The surface this binder covers is a patch of loops and short helices on an alpha/beta fold hydrolase from Nesterenkonia, where aromatic and aliphatic side chains lie alongside several acidic ones. The binder is a nanobody that reaches the patch mainly through its CDR2 and CDR3 loops. All structures and effects on binding described here are computed predictions, not measurements.

Target sequence: MSHFVLIPGLWLQASSWDQVVPHLESAGHSADALTLPSAAGTTLQEWTDSVVKALDTAQQPVVLVGHSAGCGLAYAAADARPERVRRLVLIGGFPLPDGMPLLDEDLPAEALIELPEFSVFSEEDLAGLDDAALEQFRAESVPVPAAVFESTLSLRNPARLQIPTTAVCTEYSAAQLKKWTDEGLPPTTELPKLAELNYIDLPTGHWPQFSRPKDLAELLVRAAGD

Starting nanobody: QVKLEESGGGSVQTGGSLRLTCAASGRTLNILAMGWFRQAPGKEREFVSGIKWFTDGTGYADSVKGRFTISRDNAKNTVDLQMNSLKPEDTAIYYCAAGRWDGFLIIESFVNYWGQGTQVTVSS

This is the structural model for those sequences.
Amino acid sequence: MSHFVLIPGLWLQASSWDQVVPHLESAGHSADALTLPSAAGTTLQEWTDSVVKALDTAQQPVVLVGHSAGCGLAYAAADARPERVRRLVLIGGFPLPDGMPLLDEDLPAEALIELPEFSVFSEEDLAGLDDAALEQFRAESVPVPAAVFESTLSLRNPARLQIPTTAVCTEYSAAQLKKWTDEGLPPTTELPKLAELNYIDLPTGHWPQFSRPKDLAELLVRAAGD
Amino acid sequence: QVKLEESGGGSVQTGGSLRLTCAASGRTLNILAMGWFRQAPGKEREFVSGIKWFTDGTGYADSVKGRFTISRDNAKNTVDLQMNSLKPEDTAIYYCAAGRWDGFLIIESFVNYWGQGTQVTVSS
Repeated sequence: MSHFVLIPGLWLQASSWDQVVPHLESAGHSADALTLPSAAGTTLQEWTDSVVKALDTAQQPVVLVGHSAGCGLAYAAADARPERVRRLVLIGGFPLPDGMPLLDEDLPAEALIELPEFSVFSEEDLAGLDDAALEQFRAESVPVPAAVFESTLSLRNPARLQIPTTAVCTEYSAAQLKKWTDEGLPPTTELPKLAELNYIDLPTGHWPQFSRPKDLAELLVRAAGD
Repeated sequence: QVKLEESGGGSVQTGGSLRLTCAASGRTLNILAMGWFRQAPGKEREFVSGIKWFTDGTGYADSVKGRFTISRDNAKNTVDLQMNSLKPEDTAIYYCAAGRWDGFLIIESFVNYWGQGTQVTVSS
């Protein structure tokens, strides 16, 4: 039996995992799907503290799962509590390096960034999402506080590098991610430092929790068994 | 810094075609998406089209889908917007945009670099 802590990507909340969590529970696991603070002025530290609180509250070391920008946040929380993370699973995102912001933006601290029109996402990102899924996504969306992007990750514990990590590749393949890593692209520079890194392809759009929730859950259960 | 330079704007009649090009120079390794926004007189700047640098994923505003095609040339560090079946409502200043925000196309609030803009005018 494993305990999952699930971190949503931008504009998403705990409910984005509603189709995944039942499959984890049916396999004998528990899950804590997080909703991150969304008030104007919310900081990166407050987001990190929210995840750390979930890690500290769990009765056992967890499988920590991040989606998209939530991957960088997962990595920051794992750096803060490496003994509380049995495995990292990074879905469609990166374990961002020290000194990098979650996004490299210069926005006013009090701004809230609403979910944009879906046309700003590629057809590749939106693959597998029908109109009902897109309607639900918007109805349950939360704004993103711009103040989160004003600070950078502060990674201090090299023990984070020993945490077994799975990179789940969705709209881009494991082969593409390896290529970017070999080319030294800045968001990928932590990947070669990880002592144990597994790559798994789950071909779909950017949001497998909506497009392939059962397959995503099976992948998470398999990662927990390793 | 990254510098973006647009070219290819101009005037055409309804139904005509234009091809815009944006050339990126400088420290371009960190660019993960490029695209085009436009601003008509008296209106807010709006997304037109974008392309992801590494996956070639593309996206289009509903108003241009099927008429505009975005493409890139990594060797030249350029992005092109082929605009066909142009309408008077396509009249605007078109801006090249580039971002370091991976995973998505270019959202205006996350744009790190802007071009100076090029005028496109579509007459009746």

Residues are numbered sequentially along each chain, not by an antibody scheme. Every step mutates the nanobody and is compared with the reference, the best design so far.

What does Thr58Ser + Leu105Val + Ile107Met do to the starting design? In CDR2, Thr58 shares a backbone hydrogen bond with target Glu123. In CDR3, Leu105 lies against target Val120, Phe121 and Ser122, and Ile107 against target Trp11, Pro116 and Val120.

Predicted affinity is about the same, so the reference stays. Ser58 keeps the hydrogen bond, which needs no particular side chain. Val105 loses target Ser122 and Met107 loses target Val120, but both probably remain hydrophobic enough to cover this patch.

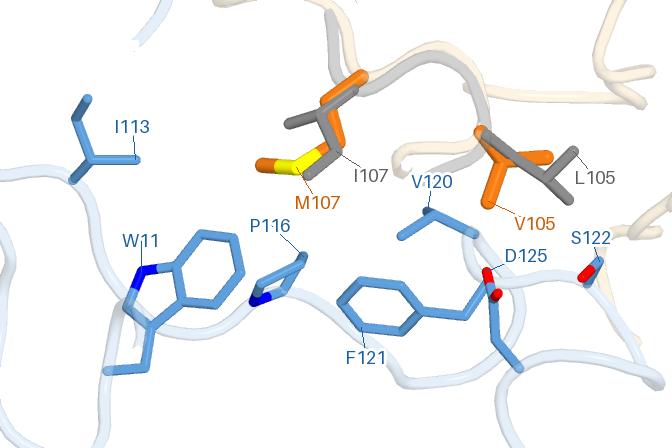
Ile107Met and Leu105Val, with old side chains in gray, new ones in orange and target residues, including Trp11, Pro116, Val120 and Phe121, in blue. The close-ups each come from a single predicted structure, whose polar contacts are dashed; the text goes by what most predictions agree on, which may be fewer bonds.

How does Phe104Leu + Leu105Pro + Ser109Ala fare in CDR3? Phe104 sits among target Trp11, Phe121, His206 and Trp207, Leu105 covers target Val120 to Ser122, and Ser109 grazes target Glu105, Leu107 and Ile113.

The variant is neither a better nor a poorer predicted binder and is set aside. Leu104 only brushes target Trp11, Pro105 retains target Val120 and Phe121, and Ala109 meets target Leu107. The ring at 104 seems less important than its many neighbors suggest.

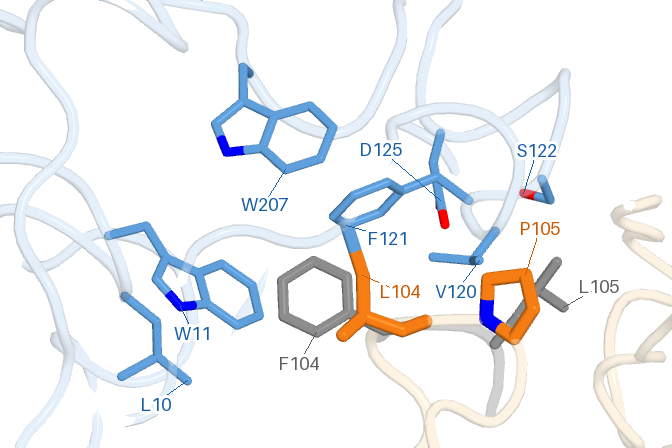
Phe104Leu and Leu105Pro beside target Trp11, Val120, Phe121 and Trp207.

What follows from Leu32Tyr + Gly59Thr? Leu32 in CDR1 lightly touches target Pro187, while Gly59 in CDR2 skims target Ser119, Phe121 and Ser122.

The pair is expected to reduce affinity greatly and is dropped. The nanobody can no longer be placed reliably, so there are no new contacts to interpret. A branched threonine may crowd a spot where glycine fits, though the tyrosine could also contribute.

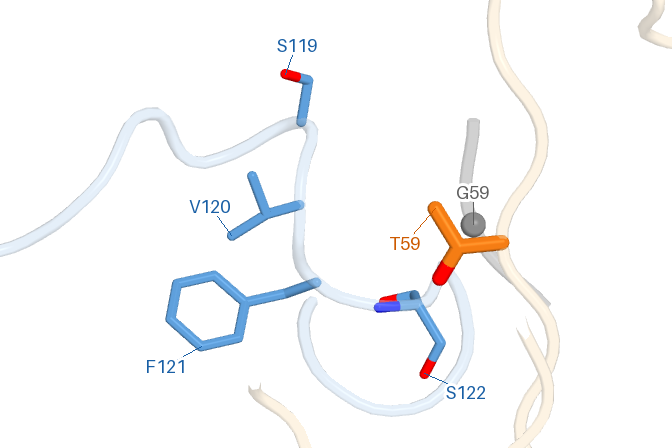
Gly59Thr next to target Ser119, Val120, Phe121 and Ser122.

What is the effect of Leu32Asp + Lys52Ser + Phe104Ala? Leu32 is at the edge of target Pro187, Lys52 in CDR2 forms salt bridges with target Asp125 and Glu171, and Phe104 occupies the aromatic cluster around target Trp11.

This is a far poorer predicted binder, and the reference is unchanged. Again no trustworthy arrangement emerges. Removing a positive charge and adding a negative one plausibly works against so acidic a surface, although no mutation is tested alone.

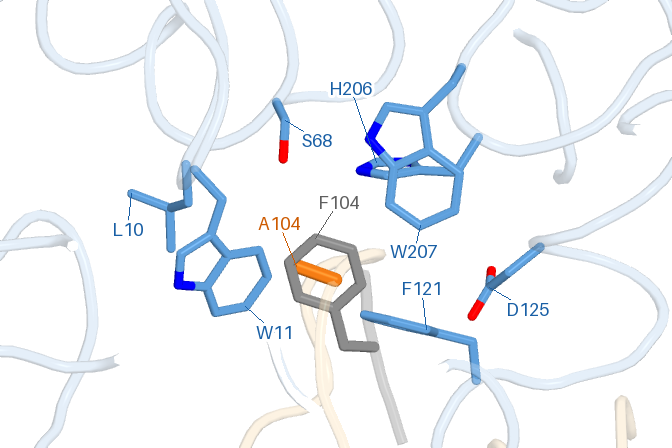
Phe104Ala among target Trp11, Phe121, His206 and Trp207.

What happens with Thr55His + Gly103Tyr? Thr55 in CDR2 rests on target Trp180, and Gly103 in CDR3 makes only glancing contact with target Asp125 and Glu171.

These mutations are predicted to stabilize the complex, and the variant becomes the reference. His55 touches target Tyr172 as well as Trp180, while Tyr103 reaches target Ser68, Gly93 and Phe94. The backbone bond from Thr58 to target Glu123 is lost. The tyrosine probably fills space that glycine leaves empty, but either mutation may contribute to the gain.

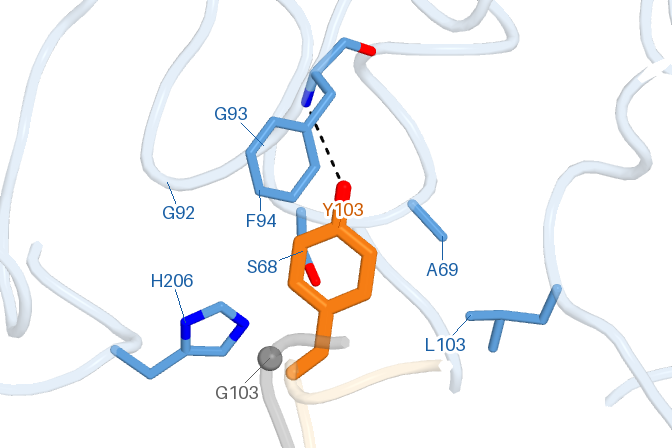
Gly103Tyr with target Ser68, Gly93, Phe94 and His206.

How does Leu32Phe + Phe54Tyr + Asp102Pro compare with this reference? Leu32 now lies on target Leu185 and Pro187. Phe54 in CDR2 contacts target Trp180 and Leu185, with a backbone hydrogen bond to the tryptophan, and Asp102 in CDR3 has no steady partner.

The combination is expected to enhance affinity, and all three mutations are carried forward. Phe32 and Tyr54 keep their predecessors' contacts, while Pro102 settles against target Phe94 and Pro187. A nonpolar ring likely suits those neighbors better than a carboxylate and may stiffen the loop, though its share cannot be separated from the others.

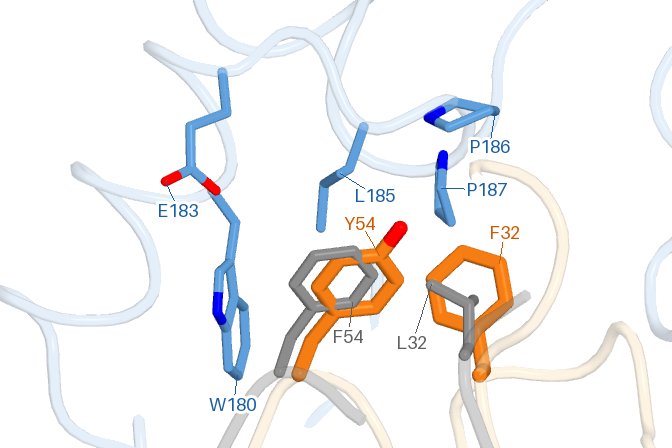
Phe54Tyr and Leu32Phe near target Trp180, Leu185 and Pro187.

Where does Lys52Trp + Tyr54Ile + Gly59Asn, all in CDR2, lead? Lys52 pairs with target Asp125, Tyr54 lies against target Trp180 and Leu185, and Gly59 grazes target Ser119 and Phe121.

The step is predicted to destabilize the complex severely and is discarded. Trp52 touches target Ser122 but offers no salt bridge. Ile54 contacts target Tyr172 and Trp180 without the backbone bond, and Asn59 hydrogen-bonds to the backbone of target Ser119 and Phe121. Binder His55 also leaves its aromatic partners. The new hydrogen bonds apparently cannot offset the lost charge pair and rearranged packing.

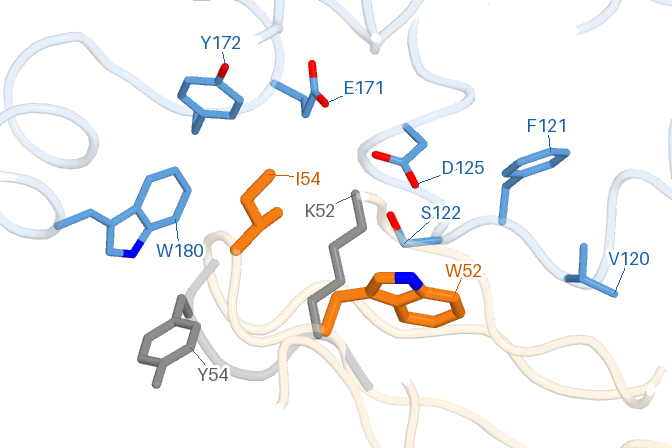
Tyr54Ile and Lys52Trp near target Ser122, Asp125, Tyr172 and Trp180, with the old binder laid onto the new pose.

What comes of Arg100Asn + Trp101Tyr + Phe110His in CDR3? Arg100 forms a salt bridge with target Asp104, Trp101 leans on target Leu103, and Phe110 nestles among target Trp11, Leu103 and Ile113.

A much poorer predicted binder results, so the reference holds. Asn100 scarcely reaches target Asp104. Tyr101 contacts target Met100, Leu103 and Asp104 and bonds to the backbone of target Pro101. His110 gains a hydrogen bond to target Glu105 but loses target Trp11 and Ile113. Weaker hydrophobic packing is a likely cause, perhaps compounded by the missing salt bridge.

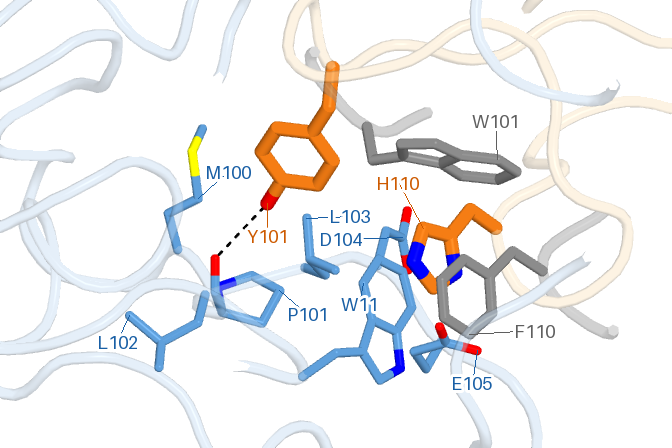
Phe110His and Trp101Tyr with target Trp11, Pro101, Leu103 and Glu105.

How does the complex respond to Pro102Gly + Phe104Trp? Pro102 sits on target Phe94 and Pro187, and Phe104 on target Leu10, Trp11 and Phe121.

The mutations are expected to reduce affinity and are not kept. Neither new residue holds a steady contact, and binder Phe110 loses target Trp11, although binder Trp101 finds extra partners. Glycine may loosen the loop, and tryptophan may be too bulky for the space at 104.

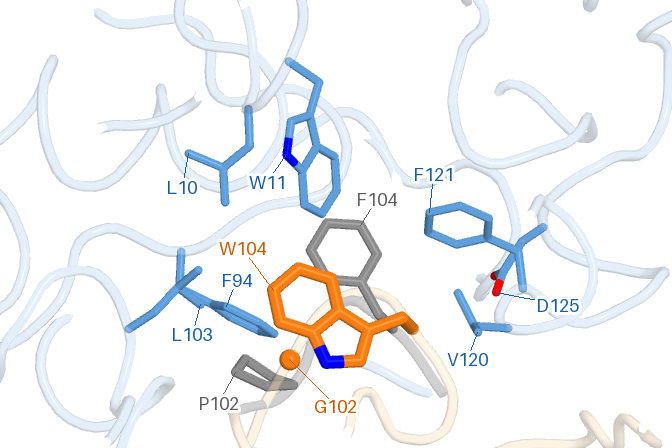
Phe104Trp and Pro102Gly beside target Leu10, Trp11, Phe94 and Phe121.

What about Tyr103Ile + Phe104Ala? In the reference, Tyr103 touches target Ser68, Ala69, Gly93, Phe94 and His206, while Phe104 meets target Leu10, Trp11 and Phe121.

The predicted stability of the complex hardly changes, and the reference remains. Ile103 retains only target His206, and Ala104 only target Phe121. Binder Trp101, however, picks up target Leu10 and Trp11, and binder Tyr54 gains a backbone hydrogen bond to target Gln176. These shifts may compensate for the loss of both rings.

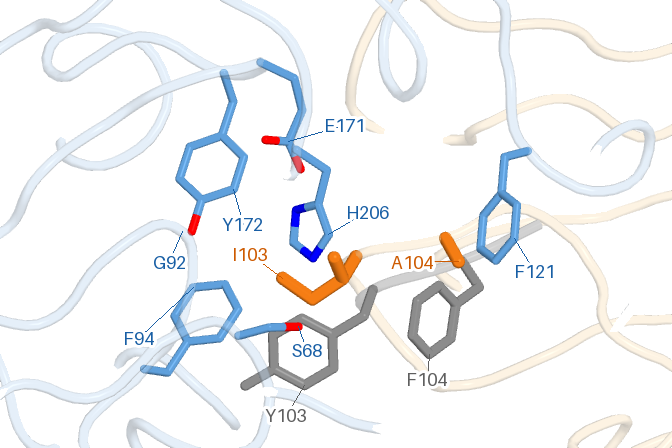
Tyr103Ile and Phe104Ala with target Ser68, Phe94, Phe121 and His206.

What does Gly57His + Pro102Arg + Tyr103Met bring? Gly57 in CDR2 brushes target Ser122 and Glu124, Pro102 contacts target Phe94 and Pro187, and Tyr103 fills the space by target Ser68, Phe94 and His206.

This set is expected to reduce affinity sharply and is rejected. His57 meets target Glu124 and Glu171. Arg102 keeps the proline's partners, adds target Leu96 and bonds to the backbone of target Leu102, while Met103 loses target Gly93 and Phe94. The contacts do not readily explain so large a drop; replacing a glycine and a proline might disturb the loops' shapes.

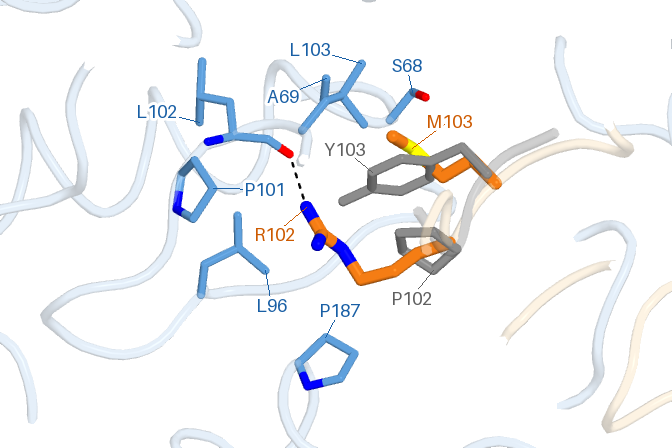
Tyr103Met and Pro102Arg near target Ser68, Leu96, Leu102 and Pro187.

How does Phe32Ala + Ser109Asn turn out? Phe32 covers target Leu185 and Pro187, and Ser109 touches target Leu107.

It is an equally good predicted binder, roughly, and does not replace the reference. Asn109 stays on target Leu107, whereas Ala32 has no lasting contact. Binder Trp101 takes up target Leu185, Pro186 and Pro187, possibly standing in for the missing ring.

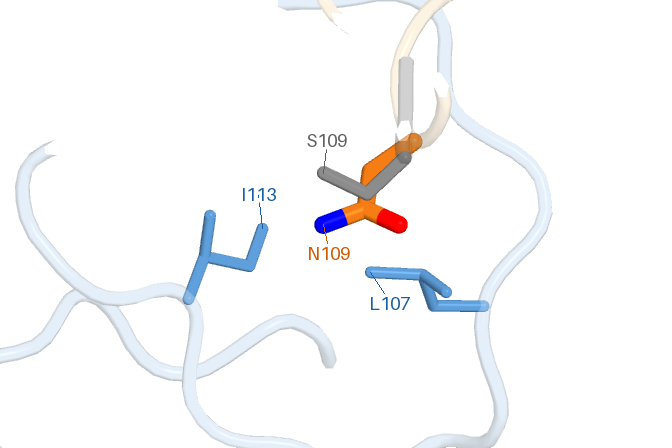
Ser109Asn beside target Leu107 and Ile113.

What results from Lys52Tyr + Phe104Leu + Leu105Gly? Lys52 makes its salt bridge with target Asp125, Phe104 contacts target Leu10, Trp11 and Phe121, and Leu105 lies along target Val120 to Ser122.

Together they are predicted to destabilize the complex greatly, and none is retained. Tyr52 hydrogen-bonds to target Asp125, Leu104 touches only target Trp11, and Gly105 loses steady contact. Since leucine at 104 is tolerated in an earlier step, the lost charge at 52 and the missing side chain at 105 are likelier causes.

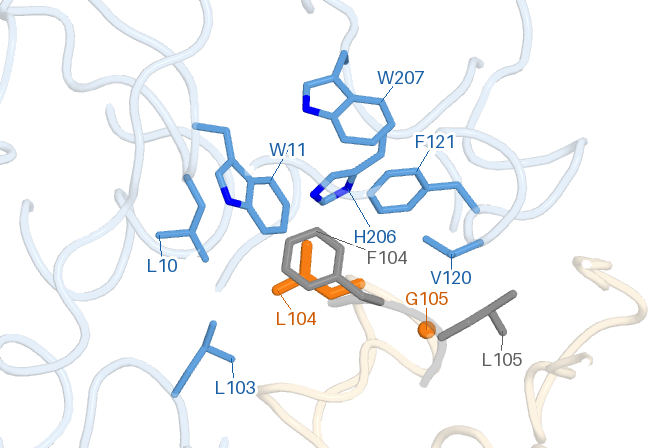
Phe104Leu and Leu105Gly with target Leu10, Trp11, Val120 and Phe121.

What is the outcome of Thr58Ile + Arg100His? Thr58 now only skims target Ser122, Glu123 and Glu124, and Arg100 lies against target Asp104 in a salt bridge.

Affinity is expected to stay about level, leaving the reference in place. Ile58 remains peripheral, and His100 both touches and hydrogen-bonds to target Asp104. A polar contact therefore seems able to substitute for this salt bridge.

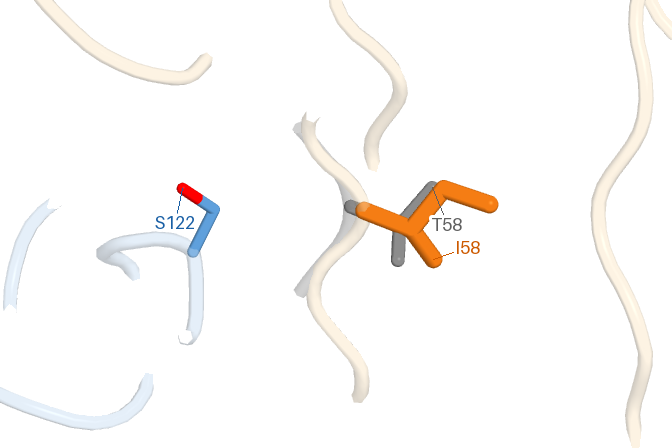
Thr58Ile next to target Ser122.

How does His55Thr + Gly99Lys, which restores the starting residue at 55, compare? His55 rests on target Tyr172 and Trp180, and Gly99 in CDR3 has no steady target contact.

The variant is a better predicted binder and becomes the reference. Thr55 hydrogen-bonds to target Glu124, which also gains a salt bridge from binder Lys52. Lys99 finds no steady partner, so any contribution is presumably indirect, through loop shape or attraction to the acidic surface. The result also hints that Tyr103 matters more than His55 in their earlier joint gain.

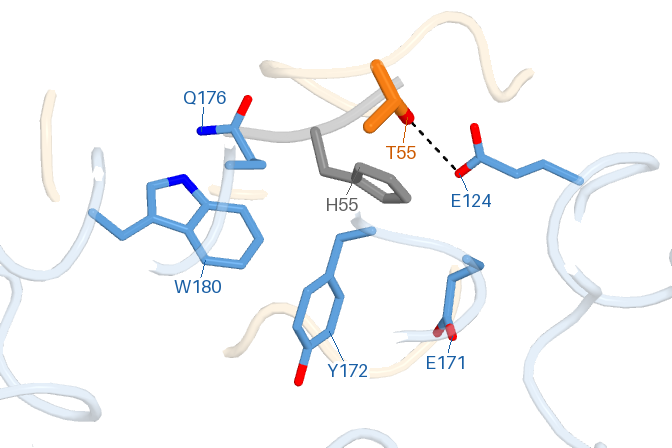
His55Thr among target Glu124, Tyr172 and Trp180.

This reference is the best design overall and a far better predicted binder than the start, with a confidently modelled interface. It carries Leu32Phe + Phe54Tyr + Gly99Lys + Asp102Pro + Gly103Tyr.

Final nanobody: QVKLEESGGGSVQTGGSLRLTCAASGRTLNIFAMGWFRQAPGKEREFVSGIKWYTDGTGYADSVKGRFTISRDNAKNTVDLQMNSLKPEDTAIYYCAAKRWPYFLIIESFVNYWGQGTQVTVSS

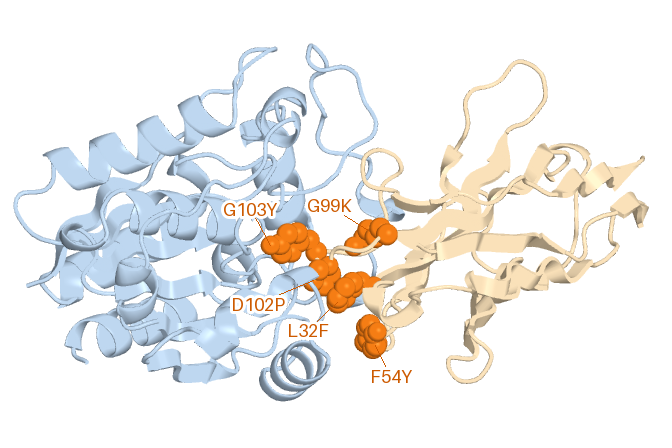
The whole final complex, with the target in pale blue, the binder in pale orange and side chains that differ from the start as orange spheres.

Against this target, the predictions favor a largely hydrophobic CDR3 supported by partners for the acidic residues, although every step combines mutations and single-position preferences remain inferences. Trp101 lies along target Met100 to Asp104, Pro102 and Tyr103 meet target Phe94, Leu105 and Ile107 cover target Phe121, and Phe110 sits by target Trp11, Leu103 and Ile113. Outside CDR3, aromatic rings at 32 and 54 rest on target Trp180. Lys52 pairs with target Glu124 and Asp125, helped by a hydrogen bond from Thr55, and either arginine or histidine at 100 serves target Asp104.

Binder positions 58 and 109 appear tolerant, and 32 and 104 can shrink in some combinations. The predictions disfavor designs that replace Lys52, enlarge Gly57 or Gly59, swap Pro102 for glycine or arginine, put tryptophan at 104, strip the side chain from 105 or make 110 polar, even when they gain hydrogen bonds along the way.